# Antibody Fv design against a Sphingomonas SGNH/GDSL hydrolase family protein

Target: MLDCLLLGDSIATGIAAVLNAGGPICAVAARVGAGSGELAAQIAKAGPYPVTIVSMGTNDKRGSTGLDTNLANARMALGRARVLWVLPYDRRAAYSVTQVAFRFGDELIDLAGFATRDRIHPASYREVAAALPK

Starting Fv, heavy chain (HC) and light chain (LC), each numbered sequentially: VH: QVQLVQSGAEVKKPGSSVKVSCKASGGIFFQNAFSWVRQAPGQGLEWMGGINLSYGTINYAQKFQGRVTITADESTSTAYMELSSLRSEDTAVYYCARTIIFSGTSSILDVWGQGTMVTVSS VL: QSVLTQPPSVSGAPGQRVTISCTGGNSDDGGGIIVHWYQQLPGAAPKLLIYGNILRPSGVPDRFSGSQSGTSASLAITGLQADDEADYYCQSSDSSDSQLFFGGGTQLTVL

Structure prediction before any mutation:
Amino acid sequence: MLDCLLLGDSIATGIAAVLNAGGPICAVAARVGAGSGELAAQIAKAGPYPVTIVSMGTNDKRGSTGLDTNLANARMALGRARVLWVLPYDRRAAYSVTQVAFRFGDELIDLAGFATRDRIHPASYREVAAALPK
Amino acid sequence: QVQLVQSGAEVKKPGSSVKVSCKASGGIFFQNAFSWVRQAPGQGLEWMGGINLSYGTINYAQKFQGRVTITADESTSTAYMELSSLRSEDTAVYYCARTIIFSGTSSILDVWGQGTMVTVSS
Amino acid sequence: QSVLTQPPSVSGAPGQRVTISCTGGNSDDGGGIIVHWYQQLPGAAPKLLIYGNILRPSGVPDRFSGSQSGTSASLAITGLQADDEADYYCQSSDSSDSQLFFGGGTQLTVL
Repeated sequence: MLDCLLLGDSIATGIAAVLNAGGPICAVAARVGAGSGELAAQIAKAGPYPVTIVSMGTNDKRGSTGLDTNLANARMALGRARVLWVLPYDRRAAYSVTQVAFRFGDELIDLAGFATRDRIHPASYREVAAALPK
Repeated sequence: QVQLVQSGAEVKKPGSSVKVSCKASGGIFFQNAFSWVRQAPGQGLEWMGGINLSYGTINYAQKFQGRVTITADESTSTAYMELSSLRSEDTAVYYCARTIIFSGTSSILDVWGQGTMVTVSS
Repeated sequence: QSVLTQPPSVSGAPGQRVTISCTGGNSDDGGGIIVHWYQQLPGAAPKLLIYGNILRPSGVPDRFSGSQSGTSASLAITGLQADDEADYYCQSSDSSDSQLFFGGGTQLTVL
């Protein structure tokens, strides 16, 4: 099991619950309802991890500013970590997350490939966690 | 912005080997993955193999297993592909490409080098 | 097995819509196919055009779009322009992402 960190919003907390079900594998700095502006504080509190999973963008409202900048700044703060981005169901936010991932060569998983119950959360976090790169 | 610059064109005799380099800049080399793809004149794209520096893994296409060797030098940010026992059918443009893992079961080749022409003739 | 089938060629007039199909391959969970699309202009290296069936990287205009149904994926180009004349490749990987494979390519001619 890799030593890992979960950052971001409720989707990250849902993934973390599955990954940590057999005991603590990943540190969790994610918060239900977190917007991208909170990423810097989450990273500062948690410190560096070799593997970091980030879910963000769902709580950045349409017309708000700063999503792209906050994602880029967060990614720079993660430095040499292996980073996996979870693309939200919201396609505008997914586009922004994809841009930072491509800029830095990070890994992606797109929630759009998974059933949702409310267009925000996957119906099964177990299926999402099972599809994470190893 | 990541850029991939490849070594220059080569002319080789059958039975020899060729080693093509791919120097990366503007990115985080040791945490990225790279693929090698070739294209014979007038033909399609053919994946040869790849290296994932973050995972420390190397995969080769079954067709090239035993003839292709992929390596990397982190100190120079350079990936290499060596193809041995060259035949005229190996005449092709050889590309390197940065690889991004998508959804755990799929890889994207998002940044490509300019290509290296390798001509195998006697 | 891990074969992606594309038509060898398609053609369209300027301003029209064309589609290029890609059939076969594996999914990441046994569901629908997941493919990426590349454009190769004459004399150039391939360029990523569409990924994850439907997503566009920065700089790709929205007249390029992708879709997927079952074991088939499709690239659509609307408002066809002379500069779209190129070869188009779909690409996927096996279920463990240890082998990558391309379709045979589709030559697009703008009439």

All structures and binding effects here are computed, not measured.

## Trial 1

Q: What does HC I100→M / LC Y51→V do to the starting design?

A: Predicted binding is much weaker, so the start remains the parent, the best design so far. HC I100 in CDR-H3 and framework LC Y51 both lie against target F102. The variant cannot be placed reliably, but reshaping one side chain and shrinking the other may leave that ring poorly covered.

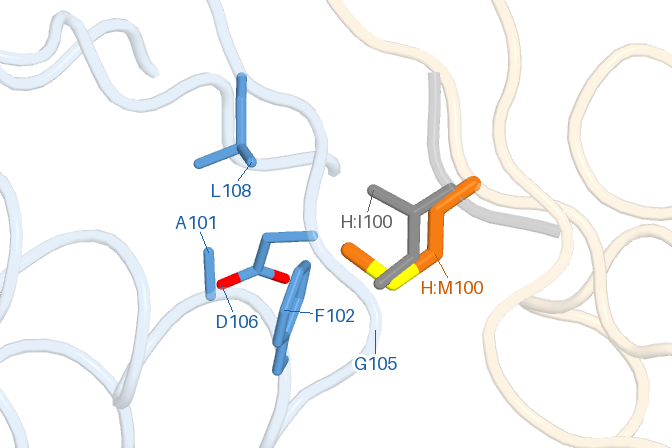
HC I100→M near target F102, G105 and L108, with the old side chain gray, the new orange and target residues blue. Each close-up shows one of several predicted models, with close polar atoms joined by dashes; a bond that most other predictions lack is treated as absent in the text.

## Trial 2

Q: How does HC I28→L / HC I108→S fare?

A: The predicted effect is strongly negative, and the parent stays. HC I28 in CDR-H1 rests on target F104, while HC I108 in CDR-H3 has no steady target contact. With the new pose uncertain, either altered fit or lost loop support could be responsible.

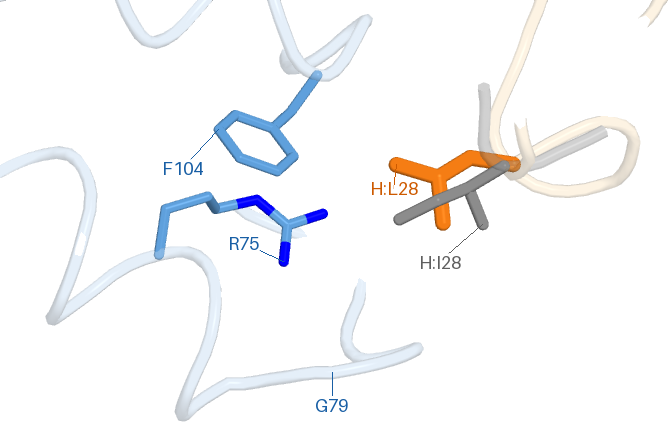
HC I28→L near target R75, G79 and F104.

## Trial 3

Q: What comes of HC S103→K / LC R56→L?

A: Predicted affinity is lower, and both swaps are dropped. HC S103 forms a backbone hydrogen bond with target L108; LC R56 in CDR-L2 makes no lasting contact. Lysine may be too long here, but there is no dependable pose to show it.

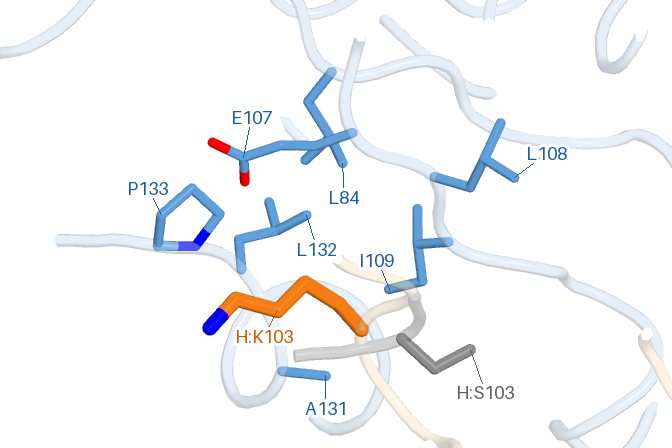
HC S103→K near target L108, I109 and A131.

## Trial 4

Q: What happens with HC Q31→T in CDR-H1?

A: It is predicted to stabilize the complex and becomes the parent. Glutamine's hydrogen bond to the backbone of target R80 disappears, and threonine only grazes that region. However, HC I100 gains contact with target L108, and HC S103 with target I109. The shorter side chain may let CDR-H3 settle closer to this strand.

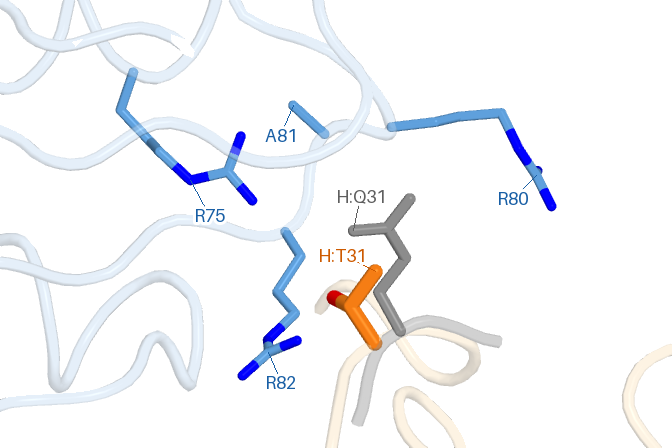
HC Q31→T near target R75, R80, A81 and R82.

## Trial 5

Q: Where does HC F30→L / HC D110→E lead?

A: The pair is inferior by the score and is not kept. Leucine preserves CDR-H1's contact with target R80, the longer glutamate in CDR-H3 reaches further onto target F102, and HC F102 picks up target L87. These contacts do not explain the decline.

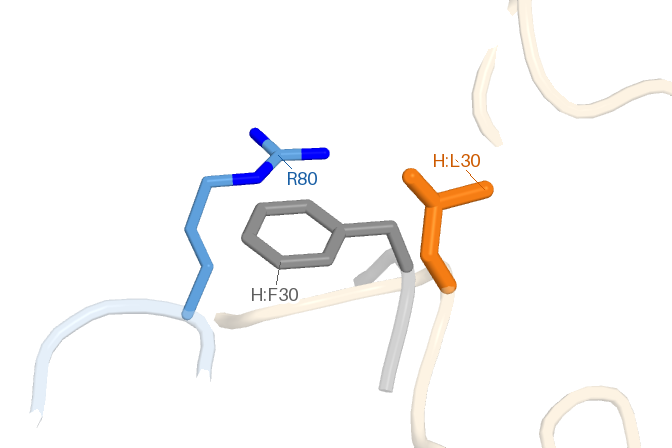
HC F30→L beside target R80.

## Trial 6

Q: What is the effect of HC S54→G / HC F102→W?

A: Predicted binding is about the same, so the parent stands. Glycine in CDR-H2 brushes target R82 as serine does, and tryptophan meets target L108 and D110 as phenylalanine does. The larger ring finds no new partner, and added contacts from HC T31 and HC N32 bring no evident net gain.

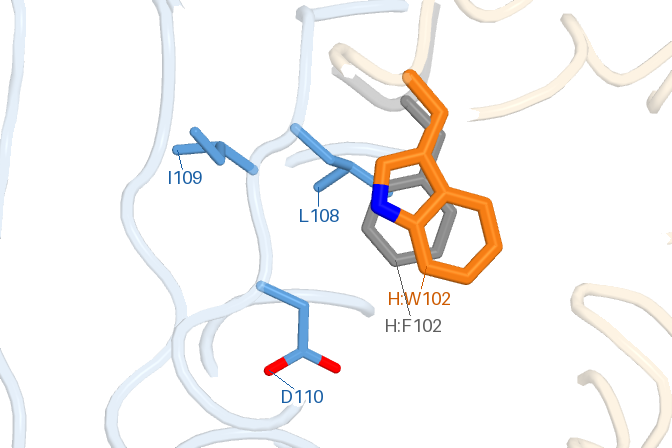
HC F102→W near target L108, I109 and D110.

## Trial 7

Q: How about HC Y55→F / HC I108→V?

A: The pair is predicted to destabilize the complex greatly and is discarded. HC Y55 in CDR-H2 hydrogen-bonds to target R82 and E107. Phenylalanine, lacking the hydroxyl, loses those bonds and lies against target R82 and K134. Valine retains HC I108's contact with target F102, so the hydroxyl is the likelier cause, though it is not isolated.

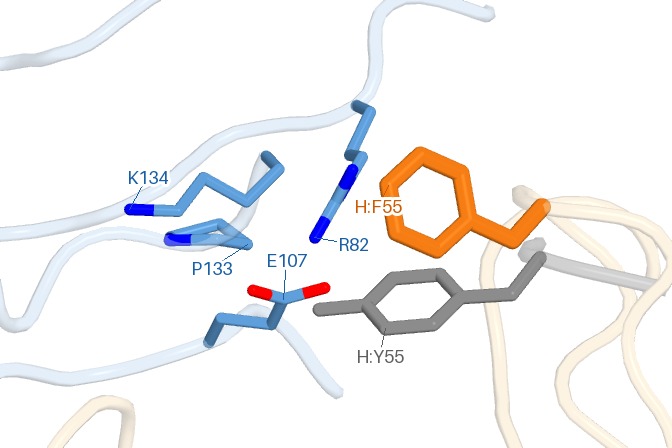
HC Y55→F near target R82, E107, P133 and K134.

## Trial 8

Q: What follows from HC F102→L / LC Y51→R?

A: Predicted affinity is far lower, leaving the parent in place. HC F102 contacts target L108 and D110, and LC Y51 covers target T98 and F102. No reliable pose emerges. As in trial 1, the tyrosine is gone, which suggests that its ring matters, but each time a second swap clouds the inference.

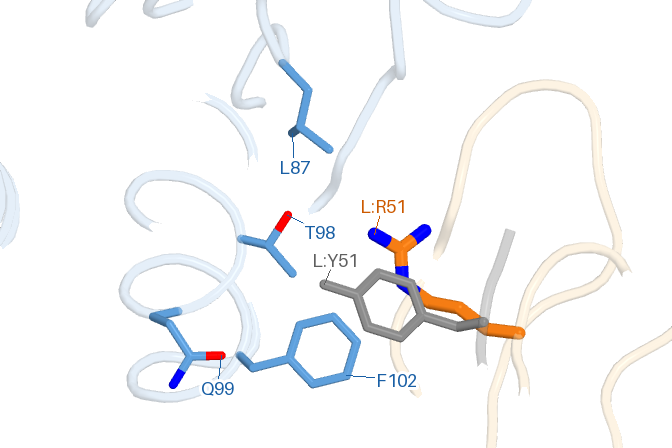
LC Y51→R near target T98, Q99 and F102.

## Trial 9

Q: What does HC I28→V / LC L55→V do?

A: The result is far inferior by the score and is set aside. LC L55 in CDR-L2 only skims target R91 and D110, whereas HC I28 sits on target F104. The pose is unresolved, but together with trial 2 this hints that isoleucine's exact shape matters.

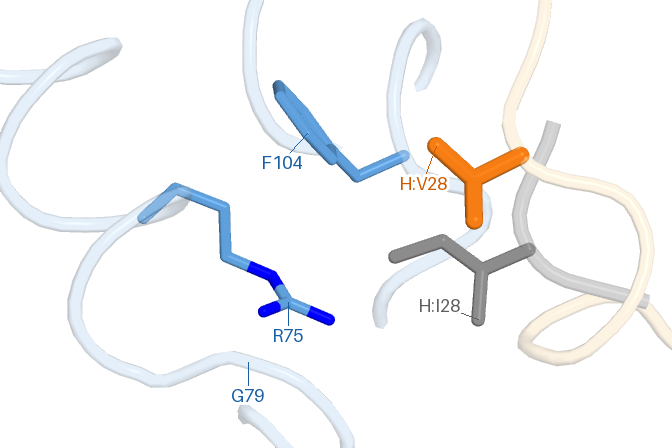
HC I28→V near target R75, G79 and F104.

## Trial 10

Q: How does HC F102→L / HC S103→N turn out?

A: Predicted binding is much stronger, and this becomes the parent. Leucine keeps the contact with target L108 but releases target D110. Asparagine gives up target I109, preserves the backbone bond with target L108 and adds a hydrogen bond to target D110's backbone. Firmer attachment along the strand may outweigh the losses, which include HC Y55's bond to target R82 and LC Y51's contact with target T98. Neither swap earns sole credit, but the result points further toward LC Y51→R as the trouble in trial 8.

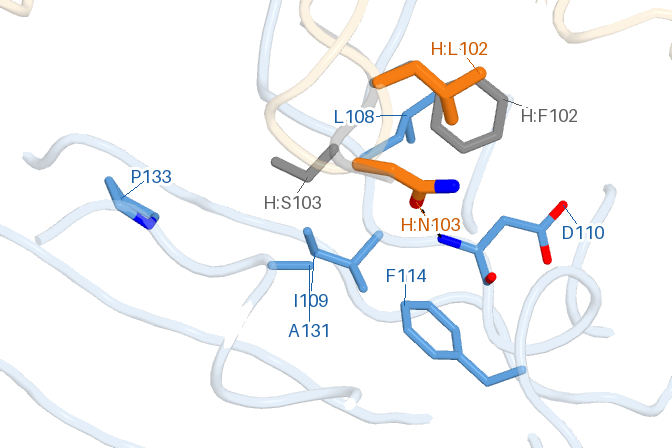
HC F102→L / HC S103→N near target L108, I109 and D110.

## Trial 11

Q: What results from HC F30→S / LC L55→E?

A: The predicted effect is positive, and both swaps carry forward. Serine gives up most of the contact with target R80, while glutamate turns a glancing contact into a salt bridge with target R91. That pairing plausibly drives the gain despite the like charge of nearby target D110, although the swaps are not separated.

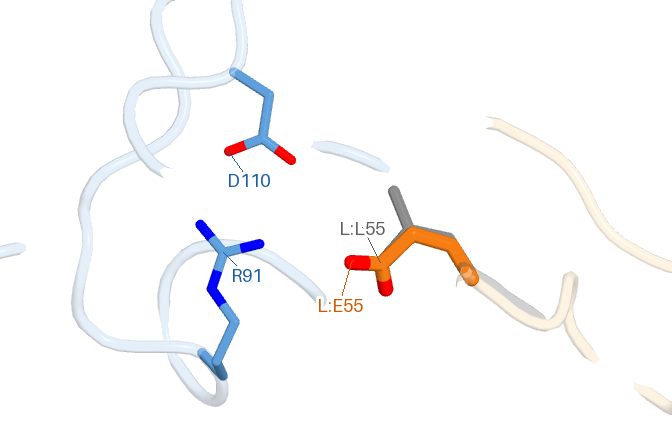
LC L55→E near target R91 and D110.

## Trial 12

Q: What about HC I100→V / HC D110→N?

A: Predicted affinity is essentially unchanged, and the parent is retained. Valine keeps target G105 and L108 and adds target F102, whose backbone now hydrogen-bonds with the asparagine. Other bonds appear too, but HC T31 loses target R80 and HC I101 loses side-chain contact with target E107. Gains and losses may cancel.

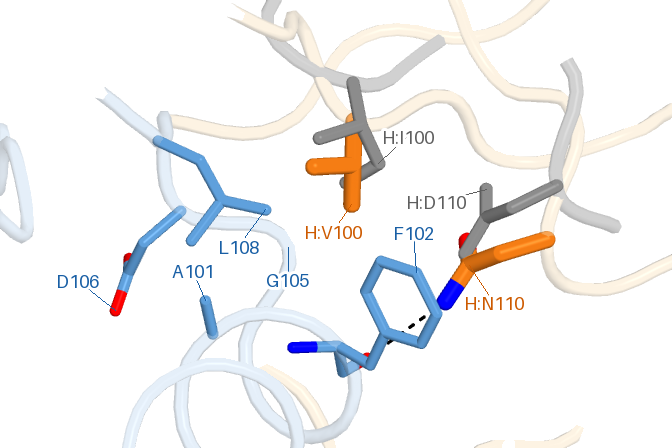
HC I100→V / HC D110→N near target F102, G105 and L108.

## Trial 13

Q: What happens with HC G104→Q in CDR-H3?

A: It is predicted to destabilize the complex severely and is dropped. Glycine lies just within reach of target I109 and A131. The variant has no trustworthy pose; glutamine may crowd this spot or disfavor a backbone bend that glycine permits.

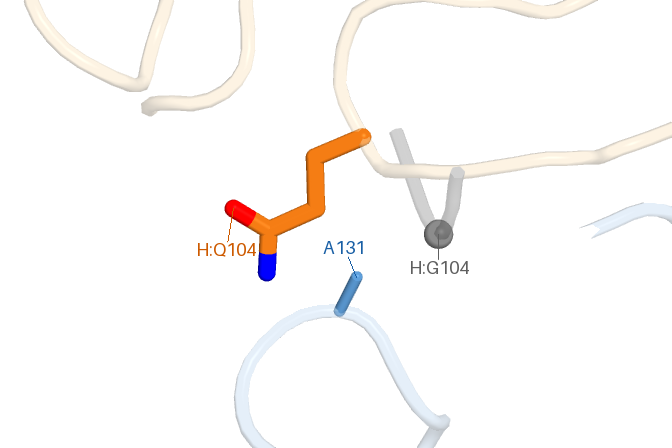
HC G104→Q near target A131, with the variant laid onto the parent's pose.

## Trial 14

Q: How does LC I33→L in CDR-L1 fare?

A: The predicted effect is neutral, so the parent continues. Neither residue steadily touches the target, and exchanging similar hydrophobic side chains probably disturbs little.

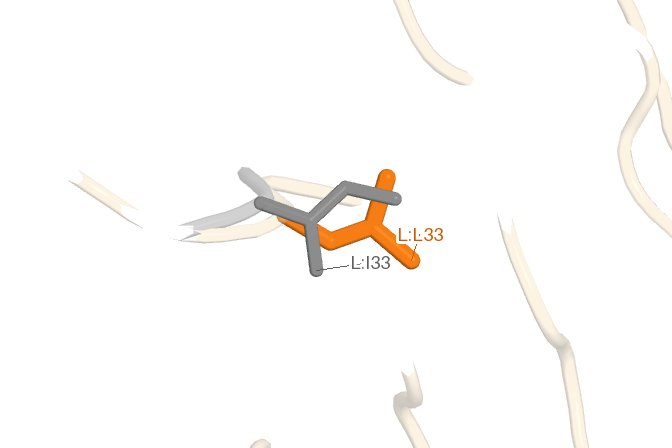
LC I33→L, with no target residue close enough to draw.

## Trial 15

Q: What comes of HC T99→F / HC I100→V?

A: The pair is about level by the score and is not adopted. HC position 99 in CDR-H3 has no steady target contact with either side chain, and valine again meets target F102, G105 and L108. HC I108 gains target F102 while HC S54 loses target R82. Valine thus appears tolerated, without a clear benefit.

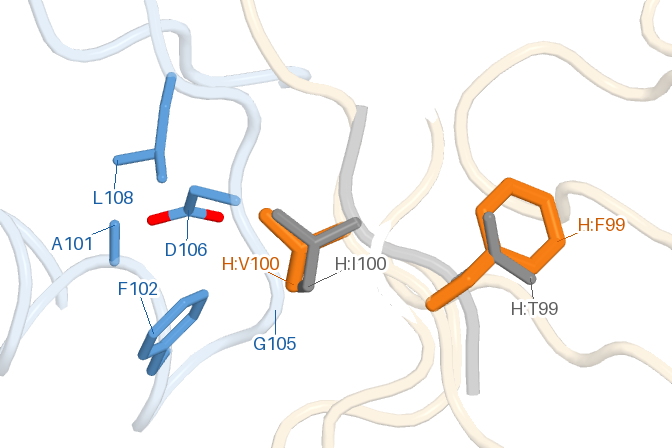
HC T99→F / HC I100→V near target F102, G105 and L108.

## Trial 16

Q: What does HC I28→N do?

A: Predicted binding is far weaker, and the parent holds. The binder takes a different pose, with asparagine contacting target G105 and forming a backbone bond with target F102. This lone swap supports the idea that target F104 needs a hydrophobic partner.

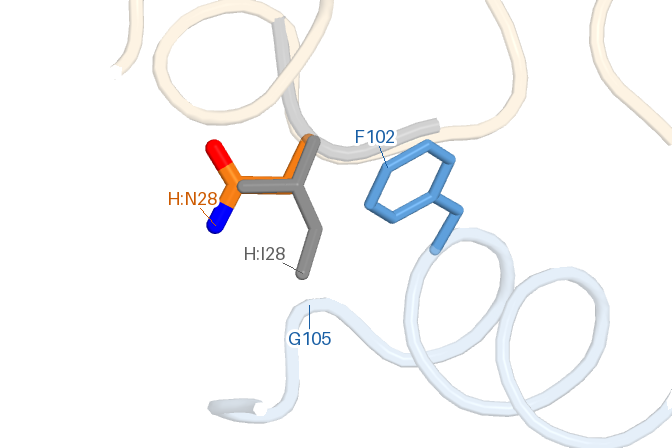
HC I28→N near target F102 and G105, with the old binder laid onto the new pose.

## Trial 17

Q: Where does HC Y55→R lead?

A: Predicted affinity is much lower, and the swap is dropped. Tyrosine nestles against target R82, E107 and P133 and hydrogen-bonds to target E107. Arginine holds no steady contact, and the pose changes. Although it could pair with target E107, it lacks the ring and may be repelled by target R82.

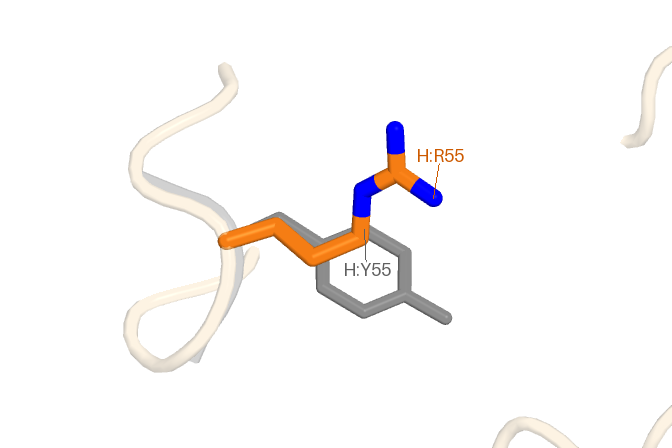
HC Y55→R, with the old binder laid onto the new pose and no target residue close enough to draw.

## What this target wants

The best design comes from trial 11 and carries HC F30→S / HC Q31→T / HC F102→L / HC S103→N / LC L55→E. Its predicted binding is much stronger than the start's, and its interface is modelled with confidence.

Final sequence: VH: QVQLVQSGAEVKKPGSSVKVSCKASGGIFSTNAFSWVRQAPGQGLEWMGGINLSYGTINYAQKFQGRVTITADESTSTAYMELSSLRSEDTAVYYCARTIILNGTSSILDVWGQGTMVTVSS VL: QSVLTQPPSVSGAPGQRVTISCTGGNSDDGGGIIVHWYQQLPGAAPKLLIYGNIERPSGVPDRFSGSQSGTSASLAITGLQADDEADYYCQSSDSSDSQLFFGGGTQLTVL

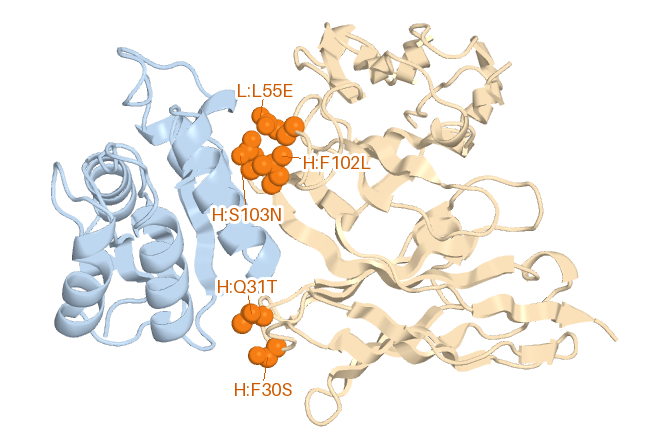
The final complex, with the target pale blue, the binder pale orange and side chains that differ from the start as orange spheres.

The predictions favor a CDR-H3 that follows the target's E107–D110 strand, with backbone bonds from HC I101 and HC N103, hydrophobic HC I100 and HC L102 against target L108, and glycine at HC 104.

On the neighboring helix, they favor HC I28 against target F104 and the LC Y51 ring against target F102, with HC N32 and HC R98 bonding to the backbone. HC Y55 supplies both a ring and a hydroxyl at target R82 and E107. Small HC T31 suits target R80, and acidic LC E55 appears to suit target R91.

The predictions argue against replacing HC I28, HC Y55 or HC G104 and, less conclusively, against removing LC Y51 or placing lysine at HC 103. Extra bulk at HC 99 or HC 102 shows no predicted benefit in the pairs tried.